Mutating an antibody Fv against a C-GCAxxG-C-C family protein

The target was a C-GCAxxG-C-C family protein from Oscillospiraceae: MLEKRCVDYFGQDHNCSMSTFHGGCDEWGVSPCDQTMCVMRGYGGGFGCGNVCGALTGAIAALAAYYIRDPQQRSEAFSQAAAGVVADFKQAFGSEMCADIAPRYKSQGRRCDEVVALTARLMEKYKK

The starting Fv, numbered sequentially along each chain, was: VH: EVKLEESGGGLVQPGGSMKLSCVASGFTLSDYEMNWVRQSPEKGLEWVAEIEDKMDGGGTHYAESVKGRFTISRDDSKSSVYLQMNNLRPEDTGIYYCTRIYGNSFDYWGQGTLVTVSA VL: DIVLTQSPASLAVSLGQRATISCRASESLEFVERNFLNWFQQKPGQPPKLLIYSASNLHSGVPARFSGSGSGTDFSLNIHPMEEDDIAMYFCQQMRKLPLTFGGGTKLEIK

The predicted pose of the binder on its target:
Amino acid sequence: MLEKRCVDYFGQDHNCSMSTFHGGCDEWGVSPCDQTMCVMRGYGGGFGCGNVCGALTGAIAALAAYYIRDPQQRSEAFSQAAAGVVADFKQAFGSEMCADIAPRYKSQGRRCDEVVALTARLMEKYKK
Amino acid sequence: EVKLEESGGGLVQPGGSMKLSCVASGFTLSDYEMNWVRQSPEKGLEWVAEIEDKMDGGGTHYAESVKGRFTISRDDSKSSVYLQMNNLRPEDTGIYYCTRIYGNSFDYWGQGTLVTVSA
Amino acid sequence: DIVLTQSPASLAVSLGQRATISCRASESLEFVERNFLNWFQQKPGQPPKLLIYSASNLHSGVPARFSGSGSGTDFSLNIHPMEEDDIAMYFCQQMRKLPLTFGGGTKLEIK
């Protein structure tokens, strides 16, 4: 179950971006290398400054890894999926920005577990 | 090997101030959320404060009993975490541990430094 | 605040037998099937040492005779077989919500 995979990673040694990315990759049969995981860590905490939510960027990265298997490839399917996830995310949270979202969810728990969980459910809708 | 070494404890009178230091080695401090936890015979283990790594926002949070009196800070370039304690009370007496969080657990603790607040 | 209640406060177990320590939380520590409950061992003069994370996962280097179980509000730490090296205080700790809180501890001794 994608939601559980993402939350499990977030409860271990992953930030929000790594969690949605790795959980999506596992669910969809993609094997990210260590270098890719290092890249994803850089998106946590809204790039460390409260910008775009790491859970969202990880979800987009997982969808890209699913649809785009060649760096030279363009994918309309990915573009449509990414646009859908971003729209749904903004509707659910009112913003894509970590600085706007995190204060609400850290008052309900130590970390943004609820954001990771909901993002996993959103991204699942856009994988065929 | 991961090591956390606390220092700065001692005897202080009520109303006094004290600054604890924690020096980390064997890992890159900037990658980790760090915490202070204290222990006394009367209250047991008690979480005091946390400071997030800067890539996750660098936020600080405090137990209600110390809020407004204690300040946690970090200097990643010196691999150090600090706890500034002001307006100390007898109930602040205890062994203060510096701890690291990995994932969702306190995986390494220092040996602790004793703080005694007594007239 | 989430209150963790440990029982018993003190336990004496014969060598080779099973020790069971309970921890009850005042509210659920579970989110999406993950339980945010850790177990620590503390020997005299030493800091706490992590044994179990997320209710049932053994921390690296911890002997397999330690195990954790439970979910939601009810958790257990089991030690089987009991050895002399296991004489210590044991604490549960929740990582679900701030303030982070600990159980009152259980003193484990050899009978």
């Amino acid at each position: 179950m994608l939601e559980k995979r993402c939350v499990d990673y977030f409860g271990q040694d992953h930030n929000c971006s790594m969690s949605t990315f790795h959980g999506g990759c596992d669910e969809w049969g993609v094997s990210p290398c260590d270098q890719t995981m290092c890249v994803m860590r850089g998106y946590g905490g809204g790039f460390g400054c409260g910008n775009v939510c790491g859970a969202l960027t990880g979800a987009i990265a997982a969808l890209a890894a699913y649809y785009i298997r060649d760096p030279q490839q363009r994918s309309e399917a990915f573009s449509q999926a990414a646009a859908g996830v971003v729209a749904d995310f903004k509707q659910a949270f009112g913003s894509e920005m970590c600085a706007d979202i995190a204060p609400r969810y850290k008052s309900q728990g130590r970390r943004c577990d609820e954001v990771v969980a909901l993002t996993a459910r959103l991204m699942e809708k856009y994988k065929k | 090997e991961v090591k956390l070494e606390e220092s700065g404890g001692g005897l202080v009178q009520p109303g006094g101030s004290m600054k604890l230091s924690c020096v980390a080695s064997g890992f890159t401090l900037s990658d980790y959320e760090m915490n202070w936890v204290r222990q006394s015979p009367e209250k047991g283990l008690e979480w005091v404060a946390e400071i997030e790594d800067k890539m996750d926002g660098g936020g600080t949070h405090y137990a209600e009993s110390v809020k407004g009196r204690f300040t946690i800070s970090r200097d990643d370039s010196k691999s150090s975490v600090y706890l500034q304690m002001n307006n100390l009370r007898p109930e602040d007496t205890g062994i203060y541990y510096c701890t690291r969080i990995y994932g969702n657990s306190f995986d390494y603790w220092g040996q602790g430094t004793l703080v005694t607040v007594s007239a | 605040d989430i209150v963790l209640t440990q029982s018993p406060a003190s336990l004496a177990v014969s060598l080779g037998q099973r020790a069971t320590i309970s921890c009850r939380a005042s509210e659920s520590l579970e989110f999406v099937e993950r339980n945010f409950l850790n177990w620590f061992q503390q020997k005299p003069g030493q800091p706490p040492k992590l044994l179990i994370y997320s209710a049932s996962n053994l921390h690296s280097g911890v002997p397999a005779r330690f195990s954790g179980s439970g979910s939601g509000t009810d958790f257990s730490l089991n030690i089987h077989p009991m050895e002399e090296d296991d004489i210590a205080m044991y604490f549960c700790q929740q990582m679900r919500k701030l303030p982070l809180t600990f159980g009152g501890g259980t003193k484990l001794e050899i009978k």

All structures and binding outcomes here were predicted by computation, and none was measured.

1. The first design made light-chain L98R in CDR-L3, where leucine had rested against target Arg110. As a result, predicted affinity increased, and this design became the parent. Arg98 kept that packing and added hydrogen bonds to the backbone of target Lys106 and Arg110. A long hydrogen-bond donor probably suited this site because it reached backbone oxygens, which leucine cannot bond to.

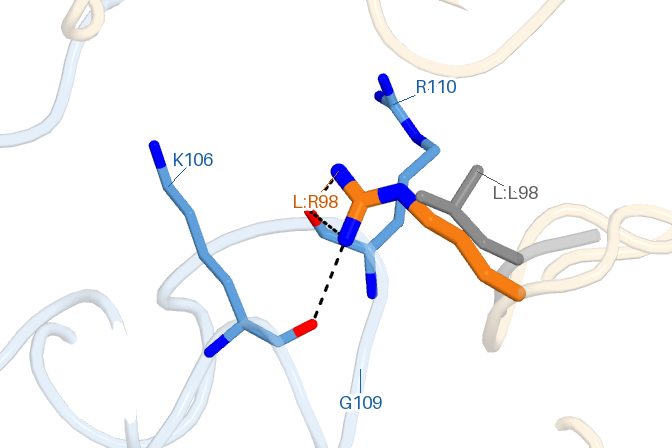
Light-chain L98R, with the old side chain in gray, the new one in orange, and target Lys106, Gly109 and Arg110 in blue. In every panel, a dashed line is a polar contact in that particular model; a bond that most other predictions lack is treated as absent in the text.

2. Heavy-chain E33L + light-chain R96K altered two salt-bridging residues: Glu33 had paired with target Arg110, and Arg96 with target Glu114. Affinity was estimated to be lower than the parent's. Leu33 only grazed Arg110, while Lys96 kept a backbone hydrogen bond but missed Glu114 despite its charge. Either lost bridge could have been responsible.

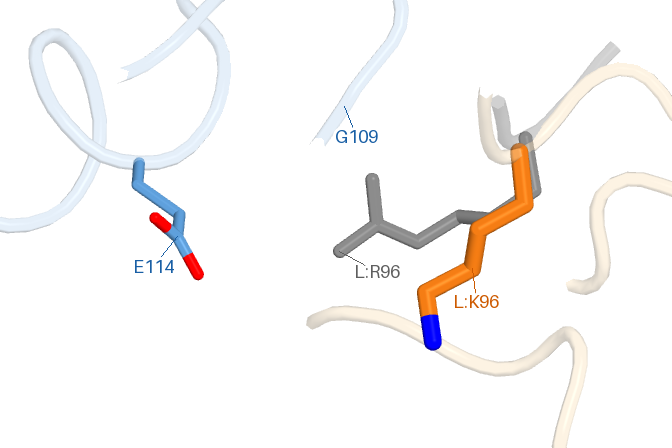
Light-chain R96K with target Gly109 and Glu114.

3. Heavy-chain I101D replaced a CDR-H3 isoleucine that lay against target Arg110. The computed verdict was detrimental. Asp101 formed a salt bridge with Arg110, but heavy-chain Gly103 lost its hydrogen bond to that residue, and light-chain Arg98 came close to its like charge. The new pair apparently did not repay the disturbance around it.

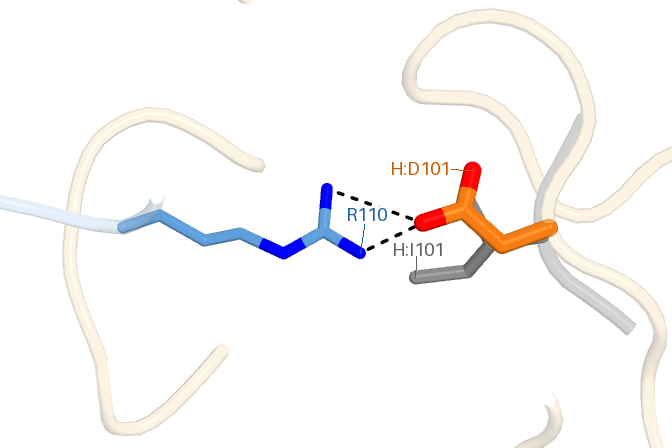
Heavy-chain I101D beside target Arg110.

4. Next came heavy-chain D56T + light-chain R96Y. Asp56 in CDR-H2 had made a backbone hydrogen bond with target Lys106 and a salt bridge with target Arg111, while Arg96 had held target Arg110 and Glu114. Predicted binding got far worse. The complex could not be modelled reliably, so the loss of two salt bridges was only a plausible cause.

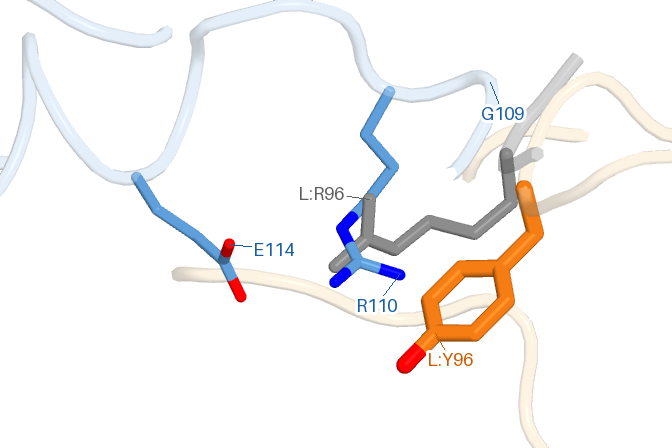
Light-chain R96Y with target Gly109, Arg110 and Glu114.

5. Light-chain F36Y + Y53R changed a CDR-L1 phenylalanine that scarcely reached target Asp113 and a framework tyrosine with no consistent target contact. Modelled affinity increased, and both mutations entered the parent. Tyr36 packed against Asp113 and hydrogen-bonded to it, whereas Arg53 still had no lasting partner on the target. The added hydroxyl seemed the likelier contributor, although neither mutation was tested alone.

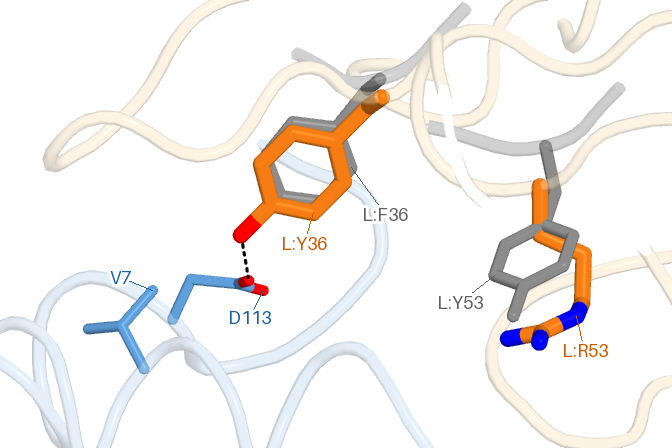
Light-chain F36Y + Y53R with target Val7 and Asp113.

6. Light-chain R34Y + R98L removed two arginines. Arg34 in CDR-L1 had salt-bridged target Asp8 and bonded to the backbone of target Gly11, while Arg98 had bonded to the target backbone at Lys106, Gly109 and Arg110. Estimated affinity fell below the parent's. Both replacements packed against the target but lacked those polar bonds, suggesting that packing alone was a poor substitute.

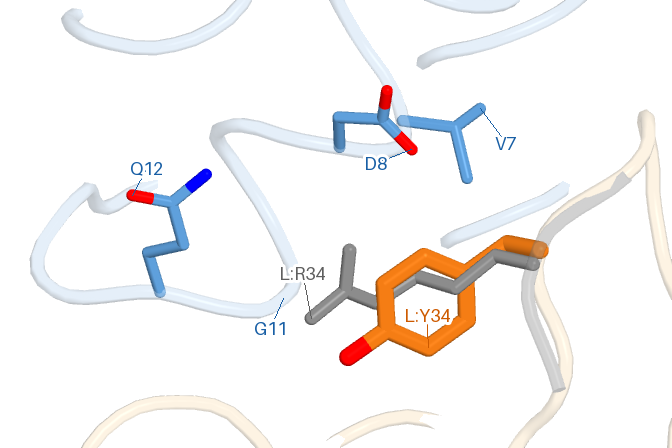
Light-chain R34Y with target Val7, Asp8, Gly11 and Gln12.

7. Heavy-chain E52F + light-chain R98Q changed the CDR-H2 glutamate paired with target Lys106, along with the backbone-binding Arg98. The prediction was strongly detrimental. Phe52 leaned on target Arg111 and Gln98 on target Arg110, with neither the salt bridge nor the backbone bonds preserved. Losing two polar links to Lys106 at once may have been especially costly.

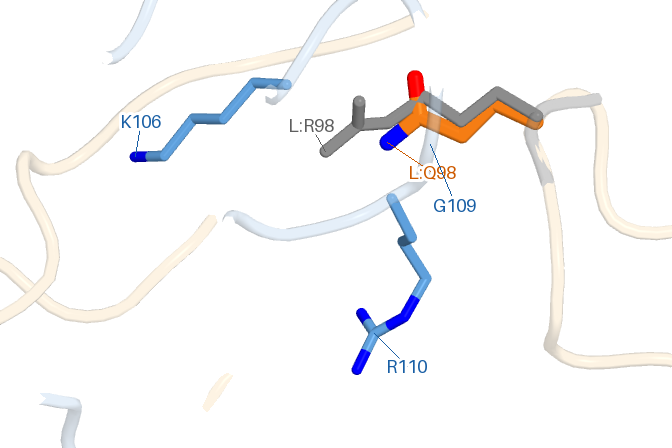
Light-chain R98Q with target Lys106, Gly109 and Arg110.

8. Light-chain V32Q + R98Q combined the same Arg98 mutation with one at a CDR-L1 valine that sat against helical target residues Glu3, Lys4 and Val7. Binding was expected to get much worse. No dependable binding geometry emerged, so contacts could not explain the drop or divide it between the mutations.

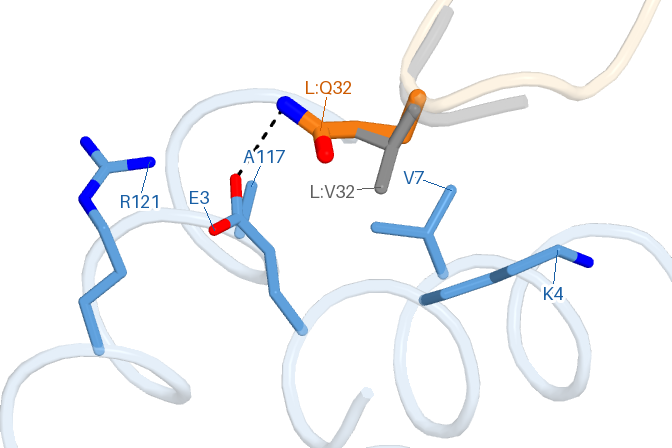
Light-chain V32Q with target Glu3, Lys4, Val7, Ala117 and Arg121.

9. Heavy-chain K54R + light-chain V32A changed that valine again, together with a CDR-H2 lysine that brushed target Gly48. As a result, computed affinity decreased. Arg54 remained just as peripheral, while Ala32 kept target Val7 but no longer reached Glu3 or Lys4. Reduced coverage of the helix was the likelier explanation.

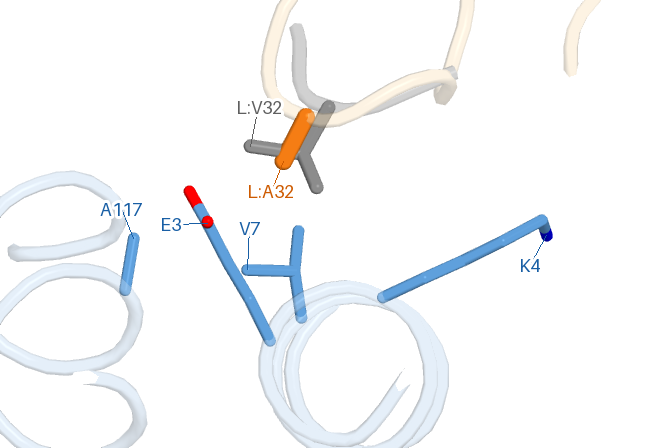
Light-chain V32A with target Glu3, Lys4, Val7 and Ala117.

10. Heavy-chain G103A + light-chain R98K altered two backbone partners: Gly103 had bonded to target Gln12, and Arg98 to target Lys106, Gly109 and Arg110. Affinity was estimated to be close to that of the parent, which was retained. Ala103 kept its bond and added packing against Gln12, while Lys98 bonded only to Lys106. That bond may have sufficed, or a gain and a loss may have cancelled.

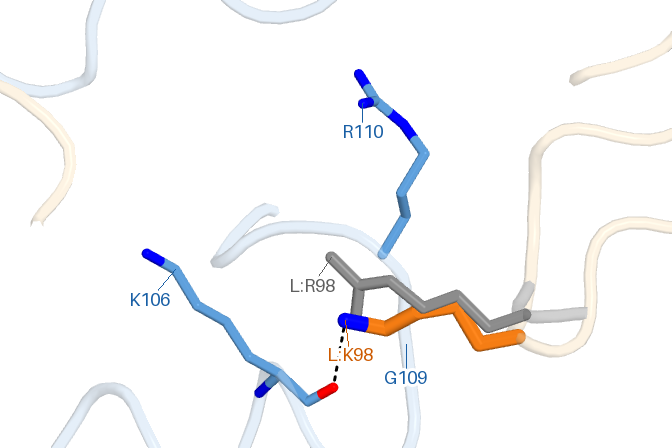
Light-chain R98K with target Lys106, Gly109 and Arg110.

11. Heavy-chain I101W + N104Q enlarged two CDR-H3 residues. Ile101 had packed against target Arg110, while Asn104 had hydrogen-bonded to it and touched target Gly11. The modelled effect was severely detrimental. Trp101 contacted target Arg110 and Arg111, and Gln104 stayed against Gly11 but lost the hydrogen bond. The extra bulk probably fitted poorly around Arg110.

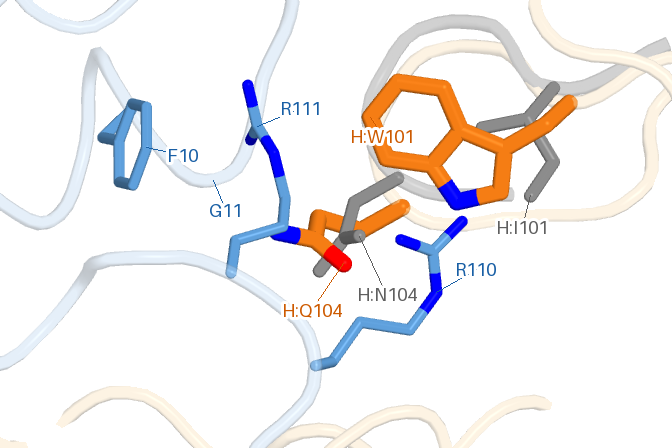
Heavy-chain I101W + N104Q with target Phe10, Gly11, Arg110 and Arg111.

12. In light-chain E33R + Y36I, the original glutamate had rested on target Lys4, and the tyrosine had hydrogen-bonded to target Asp113. Predicted binding got far worse. Arg33 hardly met target Glu3 and Lys4, Ile36 made no stable contact, and light-chain Phe31 lost target Val7 and Ala117. A positive charge near Lys4 and the missing tyrosine may together have unsettled CDR-L1.

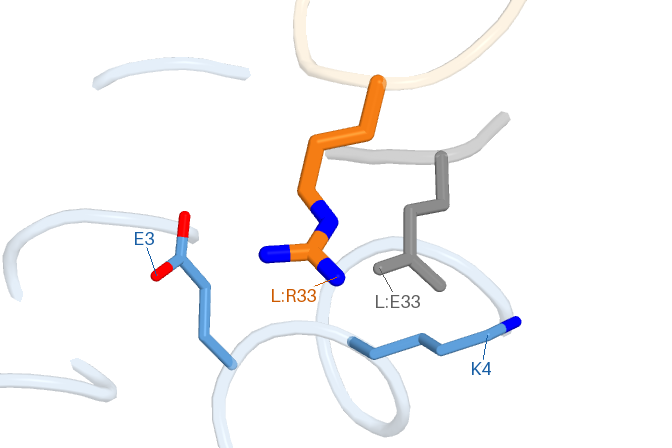
Light-chain E33R with target Glu3 and Lys4.

13. Heavy-chain Y102R + N104D placed charges where Tyr102 had hydrogen-bonded to target Asp13 and Asn104 to target Arg110. Predicted affinity increased, and the pair was carried forward. Arg102 salt-bridged Asp13, while Asp104 bridged target Arg110 and Arg111 and made a backbone bond with target Gly11. Together, the complementary charges apparently outweighed any repulsion between Asp104 and nearby target Asp113.

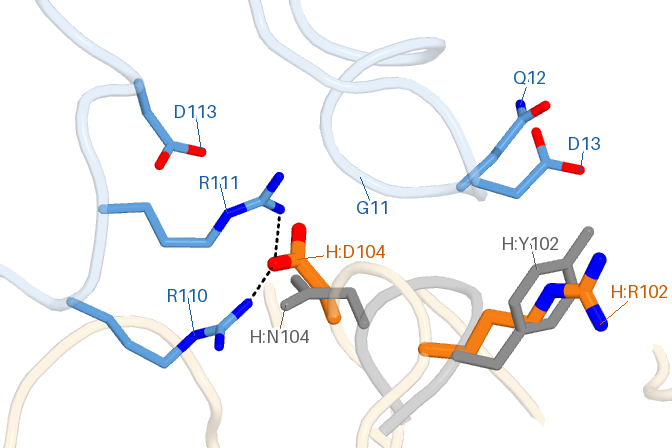
Heavy-chain Y102R + N104D with target Gly11, Gln12, Asp13, Arg110, Arg111 and Asp113.

14. Light-chain R34S + Y36H replaced the arginine spanning target Val7, Asp8 and Gly11 and the tyrosine bonded to target Asp113. Affinity was estimated to be far below the parent's. Ser34 offered only a hydrogen bond to Asp8, His36 scarcely reached Asp113, and heavy-chain Asp104 lost its bridge to target Arg111. Both replacements were probably too short to reproduce the earlier contacts.

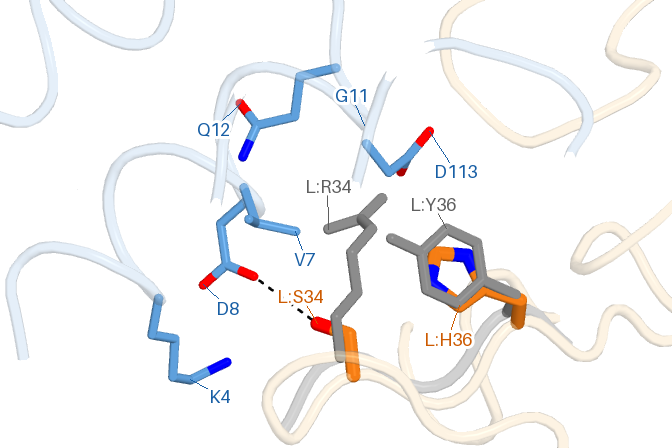
Light-chain R34S + Y36H with target Lys4, Val7, Asp8, Gly11, Gln12 and Asp113.

15. Heavy-chain E33D + light-chain R96D revisited the partners of target Arg110 and Glu114, respectively. The computed verdict was strongly detrimental. The shorter Asp33 lost Arg110 and merely skimmed target Arg111. Asp96 paired with Arg110 instead of Glu114, and heavy-chain Asp104 also lost its Arg110 bridge. The new pairing seemingly could not replace the old network.

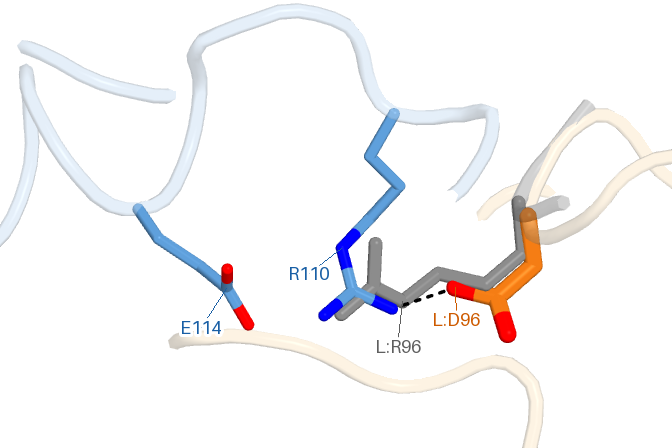
Light-chain R96D with target Arg110 and Glu114.

16. Heavy-chain D104F put an aromatic ring in place of the aspartate bridging target Arg110 and Arg111. Modelled binding got much worse. Phe104 packed against target Phe10, Gly11, Arg110 and Arg111, but its position no longer supplied salt bridges, and light-chain Glu33 lost hold of target Lys4. This single mutation suggested that the site preferred a small polar group to hydrophobic bulk.

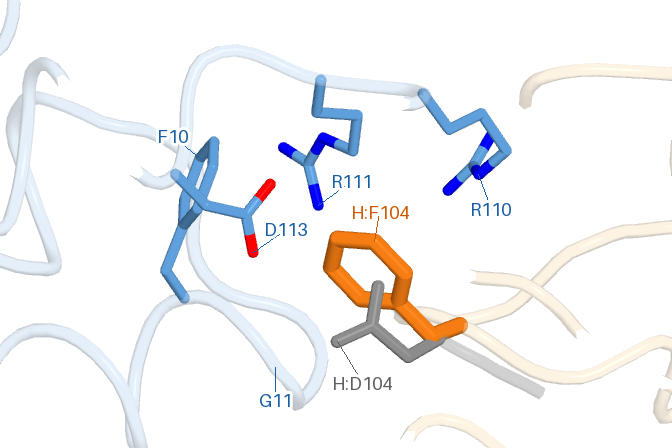
Heavy-chain D104F with target Phe10, Gly11, Arg110, Arg111 and Asp113.

The best overall was design 13, which carried light-chain F36Y + Y53R + L98R and heavy-chain Y102R + N104D. It was predicted to bind far better than the start, with a confidently modelled interface.

Its sequence was: VH: EVKLEESGGGLVQPGGSMKLSCVASGFTLSDYEMNWVRQSPEKGLEWVAEIEDKMDGGGTHYAESVKGRFTISRDDSKSSVYLQMNNLRPEDTGIYYCTRIRGDSFDYWGQGTLVTVSA VL: DIVLTQSPASLAVSLGQRATISCRASESLEFVERNYLNWFQQKPGQPPKLLIRSASNLHSGVPARFSGSGSGTDFSLNIHPMEEDDIAMYFCQQMRKRPLTFGGGTKLEIK

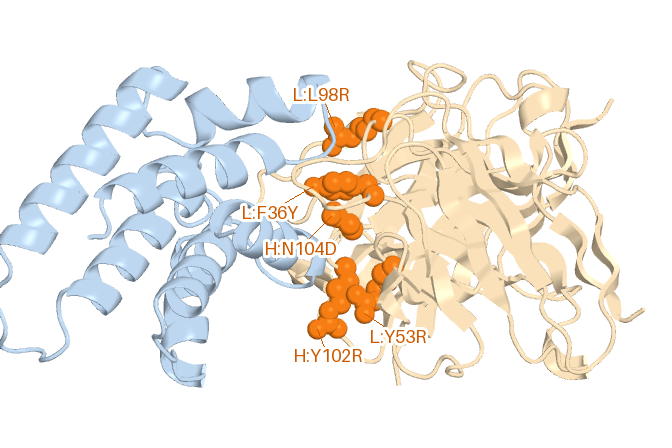
The whole final complex, with the target in pale blue, the binder in pale orange and side chains that differ from the start as orange spheres.

The predictions favored a binder that surrounded the target's Arg110 loop with well-placed polar groups. On the heavy chain, this meant Glu33 facing target Arg110, Asp104 between target Arg110 and Arg111, and Glu52 facing target Lys106, with isoleucine retained at 101. Light-chain position 98 was best served by a long, positive donor reaching the target backbone. Arginine there was the only gain isolated by a single mutation, and lysine appeared tolerable.

The target's acidic residues were matched by heavy-chain Arg102 at Asp13, and by light-chain Arg34 at Asp8, Arg96 at Glu114 and Tyr36 at Asp113. Light-chain Phe31, Val32 and Glu33 supplied packing against the target's helices. Most of these preferences were inferred from contacts and paired mutations, so their individual weights remained uncertain.

The predictions disfavored trading salt bridges for hydrophobic packing, shortening side chains that already reached their partners, and placing large aromatics at heavy-chain 101 or 104. Charge alone was a poor guide, since some charge-preserving mutations lost their bridges, and an added bridge did not help when neighboring bonds gave way.